# Reading a nanobody interface, variant by variant

The target is a bacterial DUF5678 domain-containing protein: MTDQPMRITMEEVTDPAELAQAREQDERFARNSAWLQRHATEIYTRYRGKCICVAGEELFTADSPEEALSQARAAHPEEGGSILMRYIPREKVARIYAY

The starting binder is a 126-residue nanobody: QVQLVESGGGLVQPGGSLRLSCAASGFEEGLFIQYSMGWFRQAPGQGLEAVAAISGLEGRTYYADSVKGRFTISRDNSKNTLYLQMNSLRAEDTAVYYCAAVFRPFLFVPSDMDYWGQGTLVTVSS

Co-folded model of the target and the binder:
């Protein structure tokens, strides 16, 4: 991975408008990830066995990933690909890293 | 463990068509849709070239200029499978094609990919 000498050029994604949109989505995704990280203890305790989405720094929970995603999209249509989805394990597991 | 396995490569004449598949396994149920995925290729003695990508969730597609209008990327989230339909193939499309996936919106950059397949060879020759 770090030893790969060749790099791919960004020529296929050089349209300034498309590049700006991709960066904004990445930033929104990062904000949602950070939000989940800050609330992880409560969420991983309270919503065991549930699927969750975070969009607009707001939590949505459901028994299925499809339902959680549908709720998040309805509330935050602007989030698009920035929605963070997770399954919360039913049993407590060791958390090594939050991402 | 996530694994990506490409298939569908082979020998084809110029102007022909092939459909590549990338079967994904090891994703938690229902979460394959979260991943953005793409196809990259490497011709002998060449660097890795981005070919096409499809974002997670929104399903937005992106194509290298060299393949626009000839290739179509798609995915079937119920089968955890990514596809590349390659039409009007040319000799310069000869390469090993790799499937890759990333857990975030991506800017079409191979160094950001979380998972890679082992590749499938496509040869376009008379």
């Amino acid at each position: 991975m770090t030893d790969q000498p060749m790099r791919i050029t960004m020529e296929e994604v050089t349209d300034p408008a498309e590049l700006a949109q991709a960066r904004e989505q990445d930033e929104r995704f990062a904000r949602n990830s950070a939000w989940l990280q800050r609330h992880a203890t409560e969420i991983y305790t309270r919503y065991r066995g549930k699927c969750i989405c975070v969009a607009g720094e707001e939590l949505f929970t459901a028994d299925s990933p499809e339902e959680a995603l549908s709720q998040a999209r309805a509330a935050h249509p602007e989030e698009g690909g920035s929605i963070l989805m997770r399954y919360i394990p039913r049993e407590k597991v060791a958390r090594i890293y939050a991402y | 463990q996530v694994q990506l396995v490409e298939s569908g490569g082979g020998l084809v004449q110029p102007g022909g068509s092939l459909r590549l598949s990338c079967a994904a396994s090891g994703f938690e149920e229902g979460l394959f849709i979260q991943y953005s995925m793409g196809w990259f290729r490497q011709a002998p003695g060449q660097g890795l070239e981005a070919v096409a990508a499809i974002s997670g969730l929104e399903g937005r597609t992106y194509y290298a200029d060299s393949v626009k209008g000839r290739f179509t990327i798609s995915r079937d989230n119920s089968k955890n499978t990514l596809y590349l339909q390659m039409n009007s193939l040319r000799a310069e499309d000869t390469a090993v094609y790799y499937c890759a996936a990333v857990f975030r919106p991506f800017l079409f950059v191979p160094s950001d990919m979380d998972y890679w397949g082992q590749g499938t060879l496509v040869t376009v020759s008379s």

The site centers on a target strand, L84 to Y87, with the loop before it and nearby helices. The binder's CDR1 lies against target M85 and R86, CDR2 meets the loop around G81, and CDR3 reaches the helix bearing Q25 and F29. Numbering is sequential along each chain and follows no antibody scheme.

All structures and binding changes here are computed predictions, not measurements. Each variant is built on the template, the best design so far, and mutations always refer to the binder.

## 1. Q34→M and P105→Q

In CDR1, Q34 rests against target M85 and hydrogen-bonds to its backbone. In CDR3, P105 contacts target Q25 and F29.

Swapping in both mutations is predicted to leave a weaker binder, so the template stays. The variant cannot be placed reliably on the target. Methionine lacks glutamine's hydrogen-bonding amide, a plausible cost, but either mutation could be responsible.

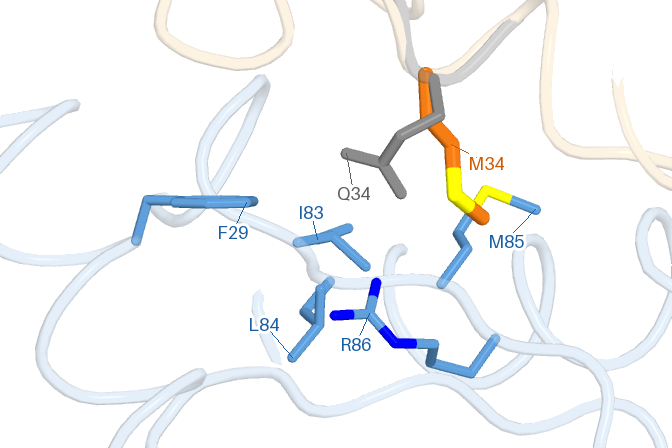
Q34→M laid onto the template's pose, with the old side chain gray, the new one orange, and target F29 and I83 to R86 blue. Throughout, dashed lines are the polar contacts of just the one model drawn; only those that persist from model to model count as bonds in the text.

## 2. L57→I, R60→Q and F103→Y

In CDR2, L57 sits among target L69, G81 and I83, its backbone hydrogen-bonded to R73, while R60 grazes target Q21. In CDR3, F103 contacts target F29, L84 and R86.

In the model, this variant seems to bind less strongly than the template and is set aside. Its pose is uncertain, so contacts cannot explain the loss.

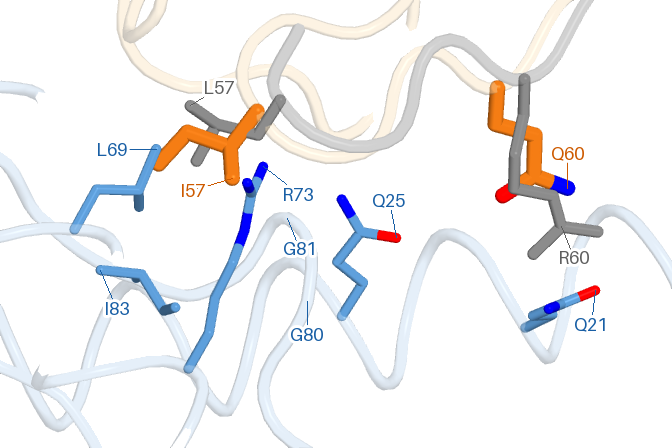
L57→I and R60→Q with target Q21, L69, R73 and I83.

## 3. Q34→M, E58→H and P105→W

Q34 bonds to the backbone of target M85, E58 in CDR2 leans on target G80, and P105 meets target Q25 and F29.

Predicted binding deteriorates versus the template, which is kept. No dependable pose emerges, though losing the amide or adding a bulky tryptophan could each hurt.

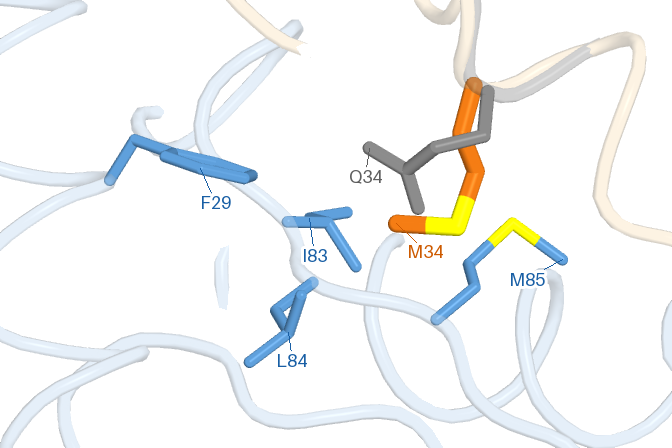
Q34→M laid onto the template's pose, beside target F29, I83, L84 and M85.

## 4. L57→W, E58→N and P105→H

L57 and E58 together cover the target loop at G80, G81 and I83, while P105 faces the helix at target F29.

The computed result is weaker binding, and the template stands. The new contacts are unclear. Larger rings at 57 and 105 may crowd the site, but their effects cannot be separated.

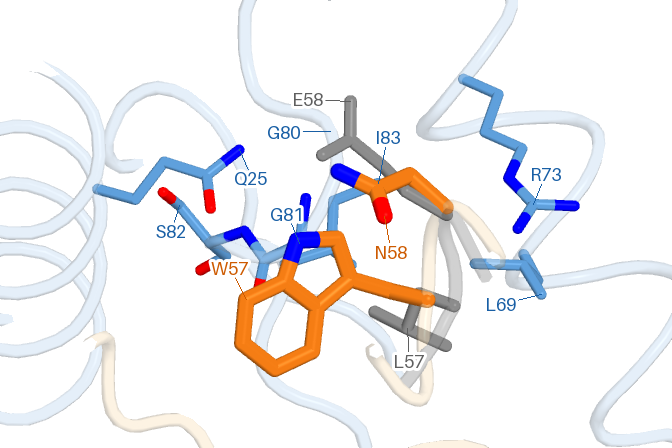
L57→W and E58→N laid onto the template's pose, near target L69, R73 and G80 to I83.

## 5. P105→W

Here the proline against target Q25 and F29 changes alone.

P105→W yields a binder expected to grip less firmly than the template, so it is dropped. Although the pose is unresolved, the loss belongs to this position. Proline is compact and restricts its backbone, so tryptophan may both overfill the space and loosen CDR3.

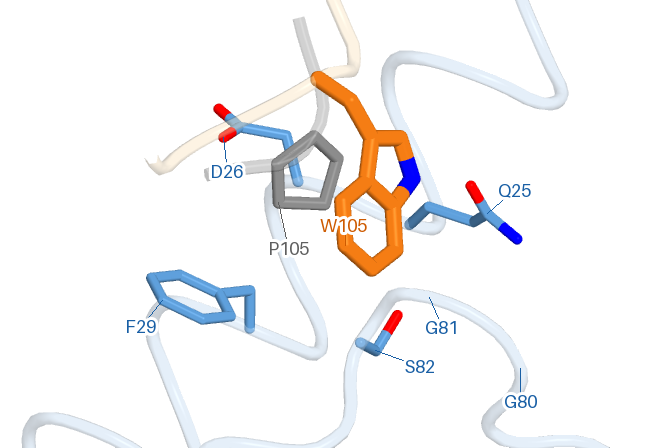
P105→W laid onto the template's pose, among target Q25, D26, F29 and G81.

## 6. F103→M

The ring of F103 lies between helix and strand, against target F29, L84 and R86.

Swapping in methionine is predicted to make a stronger binder, which becomes the template. M103 only brushes those same residues, while binder E58 gains contact with target G81. A flexible side chain may let the surrounding loops settle better than a rigid ring does.

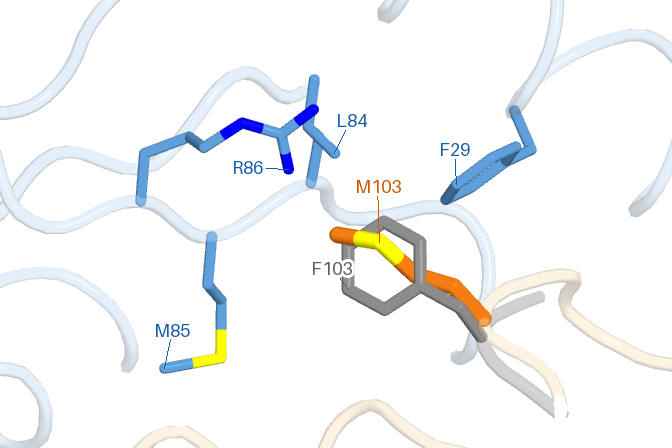
F103→M with target F29, L84, M85 and R86.

## 7. R104→L and V109→Y

Both CDR3 residues make light contact, R104 with target D26 and F29, and V109 with target T9.

The modelled variant appears to bind far less strongly than the template and is discarded. It has no reliable pose. Removing a positive charge near acidic target D26 is one possible cause, and added bulk at 109 is another.

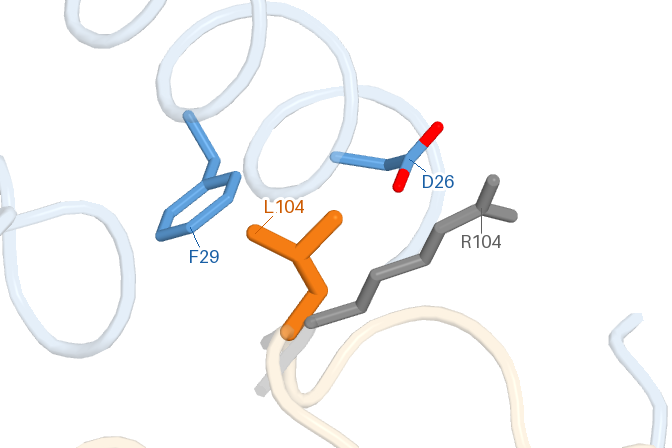
R104→L laid onto the template's pose, beside target D26 and F29.

## 8. Q34→M and L107→Y

Q34 holds the backbone of target M85, whereas L107 in CDR3 has no consistent partner.

Computed binding deteriorates sharply, leaving the template in place. The pose is again uncertain. Every variant with M34 has lost ground, which suggests that the amide matters, although none changes it alone.

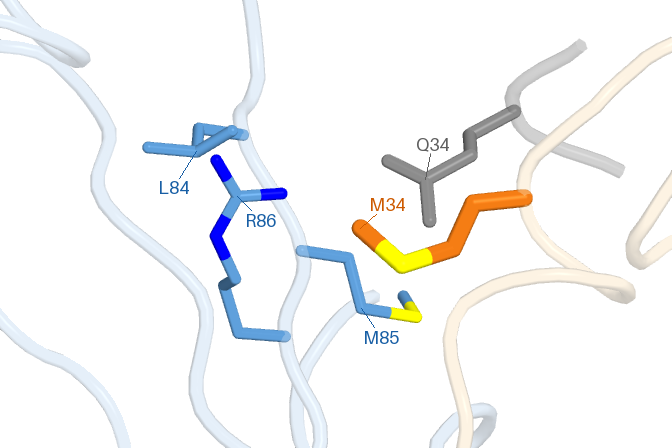
Q34→M with target L84, M85 and R86.

## 9. P105→I and V109→L

In this template, P105 nestles among target Q25, D26, F29 and G81, and V109 skims target T9.

The calculation gives much weaker binding, so neither mutation is kept. The variant's contacts cannot be trusted, but as in variant 5, CDR3 may miss the shape that proline imposes.

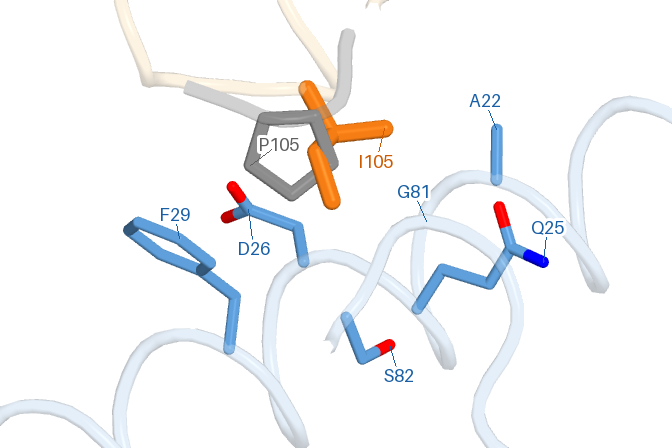
P105→I with target Q25, D26, F29 and G81.

## 10. G30→F, M103→E and L107→I

G30 in CDR1 grazes target P65 and M85. M103 lightly meets target F29, L84 and R86, and L107 makes no lasting contact.

These mutations yield a binder predicted to grip more firmly, and all three enter the template. E103 forms a salt bridge with target R86 and rests against F29. Binder F30 also lies against R86, and I107 brushes target D26. Nearby, binder E28 gains contact with target Y87, and E29 hydrogen-bonds to target Y44.

Arginine pairs well with both carboxylates and aromatic rings, which may explain the gain, though no single mutation can claim it.

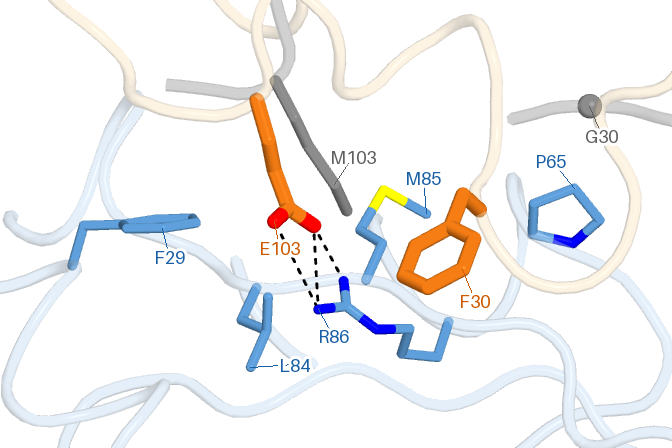
M103→E and G30→F with target F29, P65, M85 and R86.

## 11. L57→Q, P105→I and V109→S

L57 contacts target L69, G81 and I83, P105 touches target F29, and V109 now lies along target R7 to T9.

Swapping in this trio is expected to leave a far weaker binder, so the template stays. Q57 keeps the backbone bond to target R73, adds a bond to the I83 backbone and reaches M85, but leaves L69 and G81. I105 trades target F29 for Q25, G81 and S82, while S109 merely grazes target E11. The lost nonpolar contacts may outweigh the added hydrogen bond.

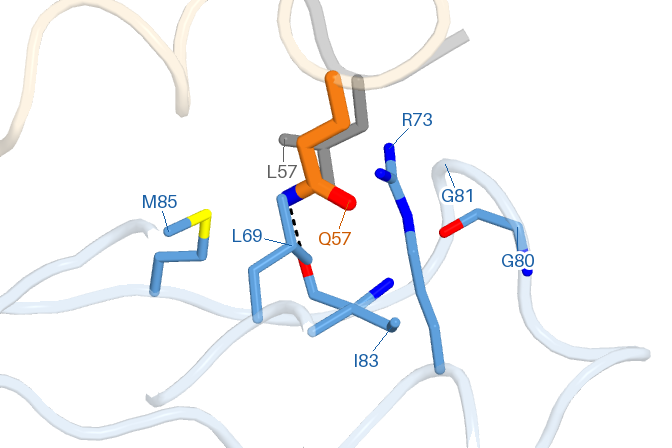
L57→Q with target L69, R73, I83 and M85.

## 12. L57→K and R60→Q

L57 occupies the patch formed by target L69, G81 and I83, and R60 just reaches target Q21.

This variant seems, in the model, to bind more strongly, and it becomes the template. K57 retains leucine's contacts, adds target M85 and hydrogen-bonds to the I83 backbone. Q60 has no steady partner. The pose shifts: binder P105 gains target Q25, E58 leaves target G80 and G81, and Q34 loses a bond to the backbone of target I83.

Lysine's long hydrocarbon stem can probably stand in for leucine, but the gain could come from either mutation.

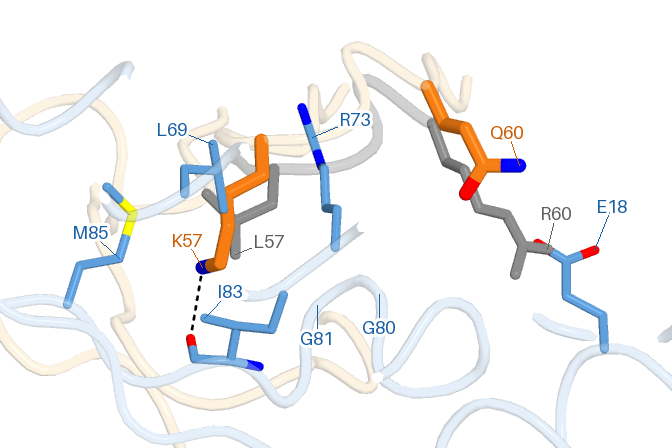
L57→K and R60→Q with target L69, G81, I83 and M85.

## 13. L31→M and I33→F

In CDR1, L31 spans target M85, R86 and Y87, and I33 rests on target M85.

Predicted binding falls steeply versus the template, which is retained. M31 keeps only target R86, while F33 touches target L69 as well as M85. In the shifted pose, binder F30 gains target C51, P65 and Y87, but E29 loses its hydrogen bonds to target Y44 and Y87. The added contacts probably fail to compensate for disturbing CDR1 along the strand.

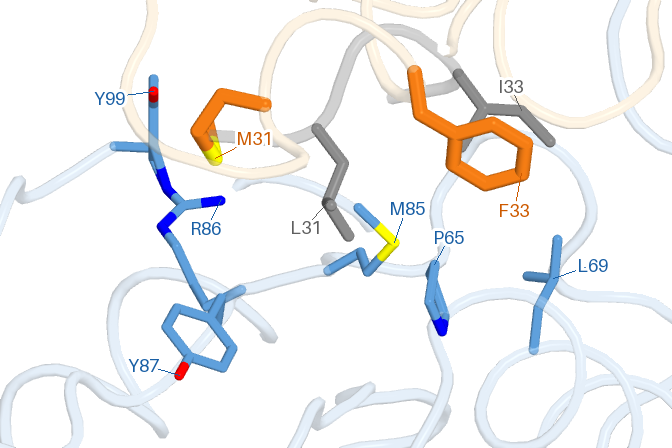
L31→M and I33→F with target L69, M85, R86 and Y87.

## 14. E29→K and I107→V

Binder E29 hydrogen-bonds to target Y44, pairs backbone to backbone with Y87 and forms a salt bridge with R95. Binder I107 has no stable contact.

Computed binding is far weaker, and the variant is dropped. The pose moves, leaving K29 simply resting on target Y87 and V107 unengaged. Binder F30 loses target R86, though framework L48 picks up target M6. Charge reversal is the likelier cause, since lysine cannot replace a carboxylate's interactions with target Y44 and R95.

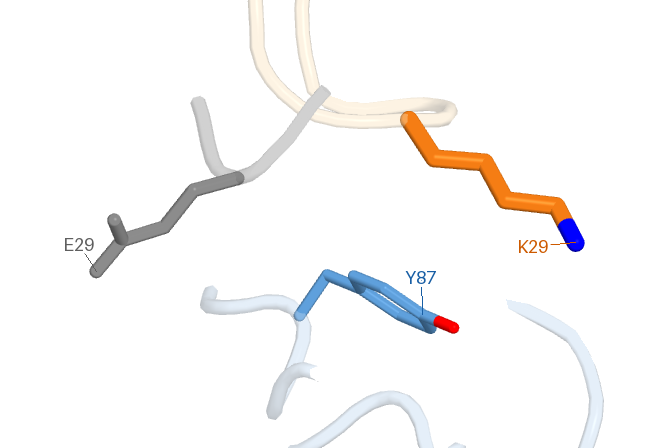
E29→K beside target Y87, with the old binder laid onto the new pose.

## 15. E28→M and Q34→F

E28 leans on target Y87. Q34 contacts target L84 and M85 and bonds to the latter's backbone.

The pair yields a binder modelled to grip far less firmly, so the template is unchanged. No trustworthy pose results. Phenylalanine, like methionine, cannot reproduce glutamine's hydrogen bond, although E28→M may also contribute.

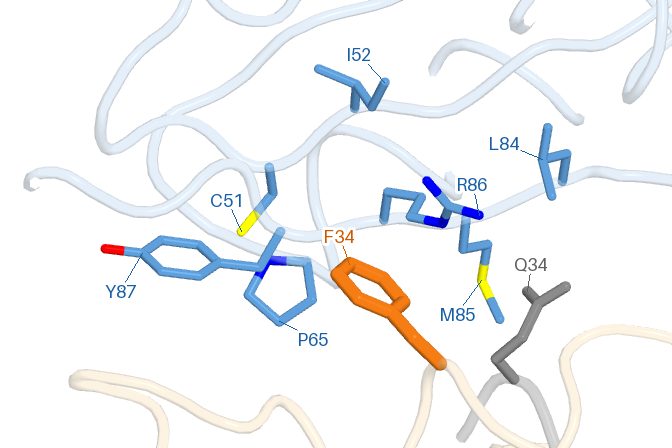
Q34→F with target P65 and L84 to Y87.

## 16. K57→L and V109→S

K57 touches target L69, G81, I83 and M85, with hydrogen bonds to R73 and I83. V109 has no persistent contact in this template.

Swapping in both is predicted to give a stronger binder, the new template. L57 keeps those contacts except the bond to I83, and S109 stays free. As the pose shifts, binder Q34 regains its bond to the backbone of target I83 and meets target F29. Framework A50 pairs backbones with target I8, while E29 loses its salt bridge to target R95.

Leucine may free I83 to bond with Q34, though serine's share is unknown. V109→S also appears in variant 11, so a losing combination does not condemn each member.

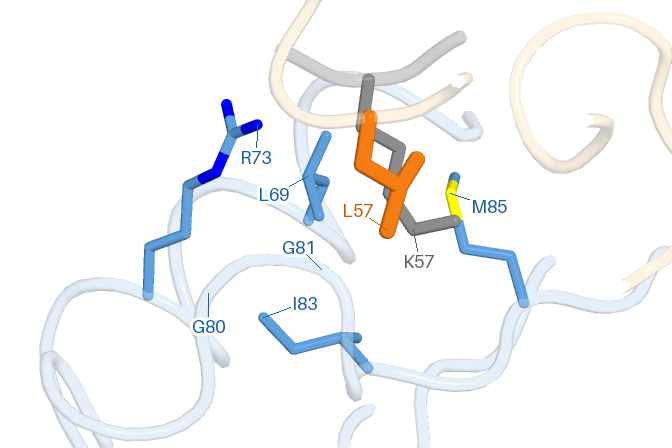
K57→L with target L69, R73, I83 and M85.

## 17. F30→L

The ring of F30 lies against target R86.

The F30→L variant appears, by prediction, to bind less strongly, so phenylalanine stays. L30 still touches R86, but binder L57 loses its backbone bond to target R73. A flat aromatic face probably suits arginine better than a branched chain does, although the local contacts do not explain the distant loss.

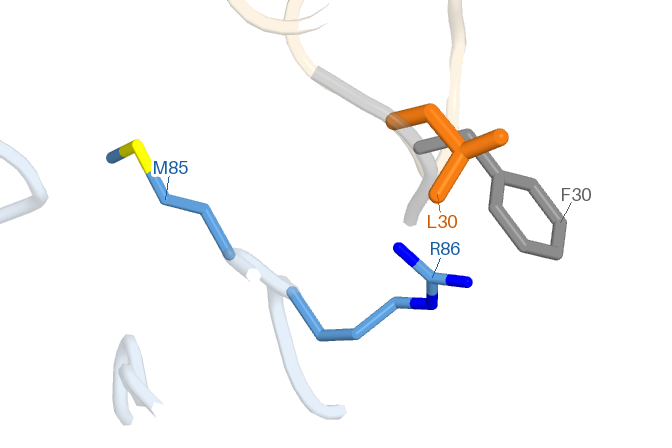
F30→L with target M85 and R86.

## The resulting design

Variant 16 is the best overall, with a confidently modelled interface and far better predicted binding than the start. Its net mutations are G30→F, R60→Q, F103→E, L107→I and V109→S.

Its sequence is: QVQLVESGGGLVQPGGSLRLSCAASGFEEFLFIQYSMGWFRQAPGQGLEAVAAISGLEGQTYYADSVKGRFTISRDNSKNTLYLQMNSLRAEDTAVYYCAAVERPFIFSPSDMDYWGQGTLVTVSS

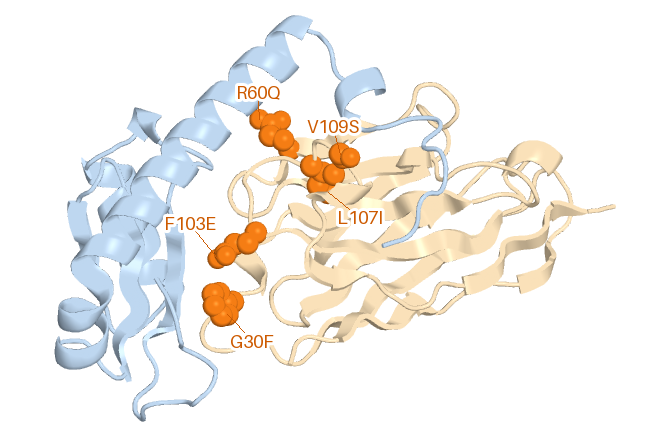
The final complex, with the target pale blue, the binder pale orange and side chains that differ from the start as orange spheres.

## What this target wants

The predictions favor a binder that follows the target strand closely. In CDR1, that means glutamate at 29 for target Y44, aliphatic L31 and I33 over M85, and glutamine at 34 to bond with the backbone of I83 and M85. Target R86 is best served by an aromatic ring at binder position 30 together with glutamate at 103. In CDR2, position 57 suits a hydrocarbon stretch that reaches target L69 and I83.

In CDR3, the models favor compact proline at 105 against the target helix and arginine at 104, which forms a salt bridge with target D26. Binder F106 and F108 cover target L19 and A22, while A50, A53, Y62 and I107 gather around target M10, though most of these positions are untested.

The predictions argue against replacing P105, putting an aromatic ring at 103, or trading the ring at 30 for leucine. With less certainty, because the mutations come in combinations, they also discourage removing the amide at 34, reversing the charge at 29, neutralizing 104, or reshaping 31 and 33 together.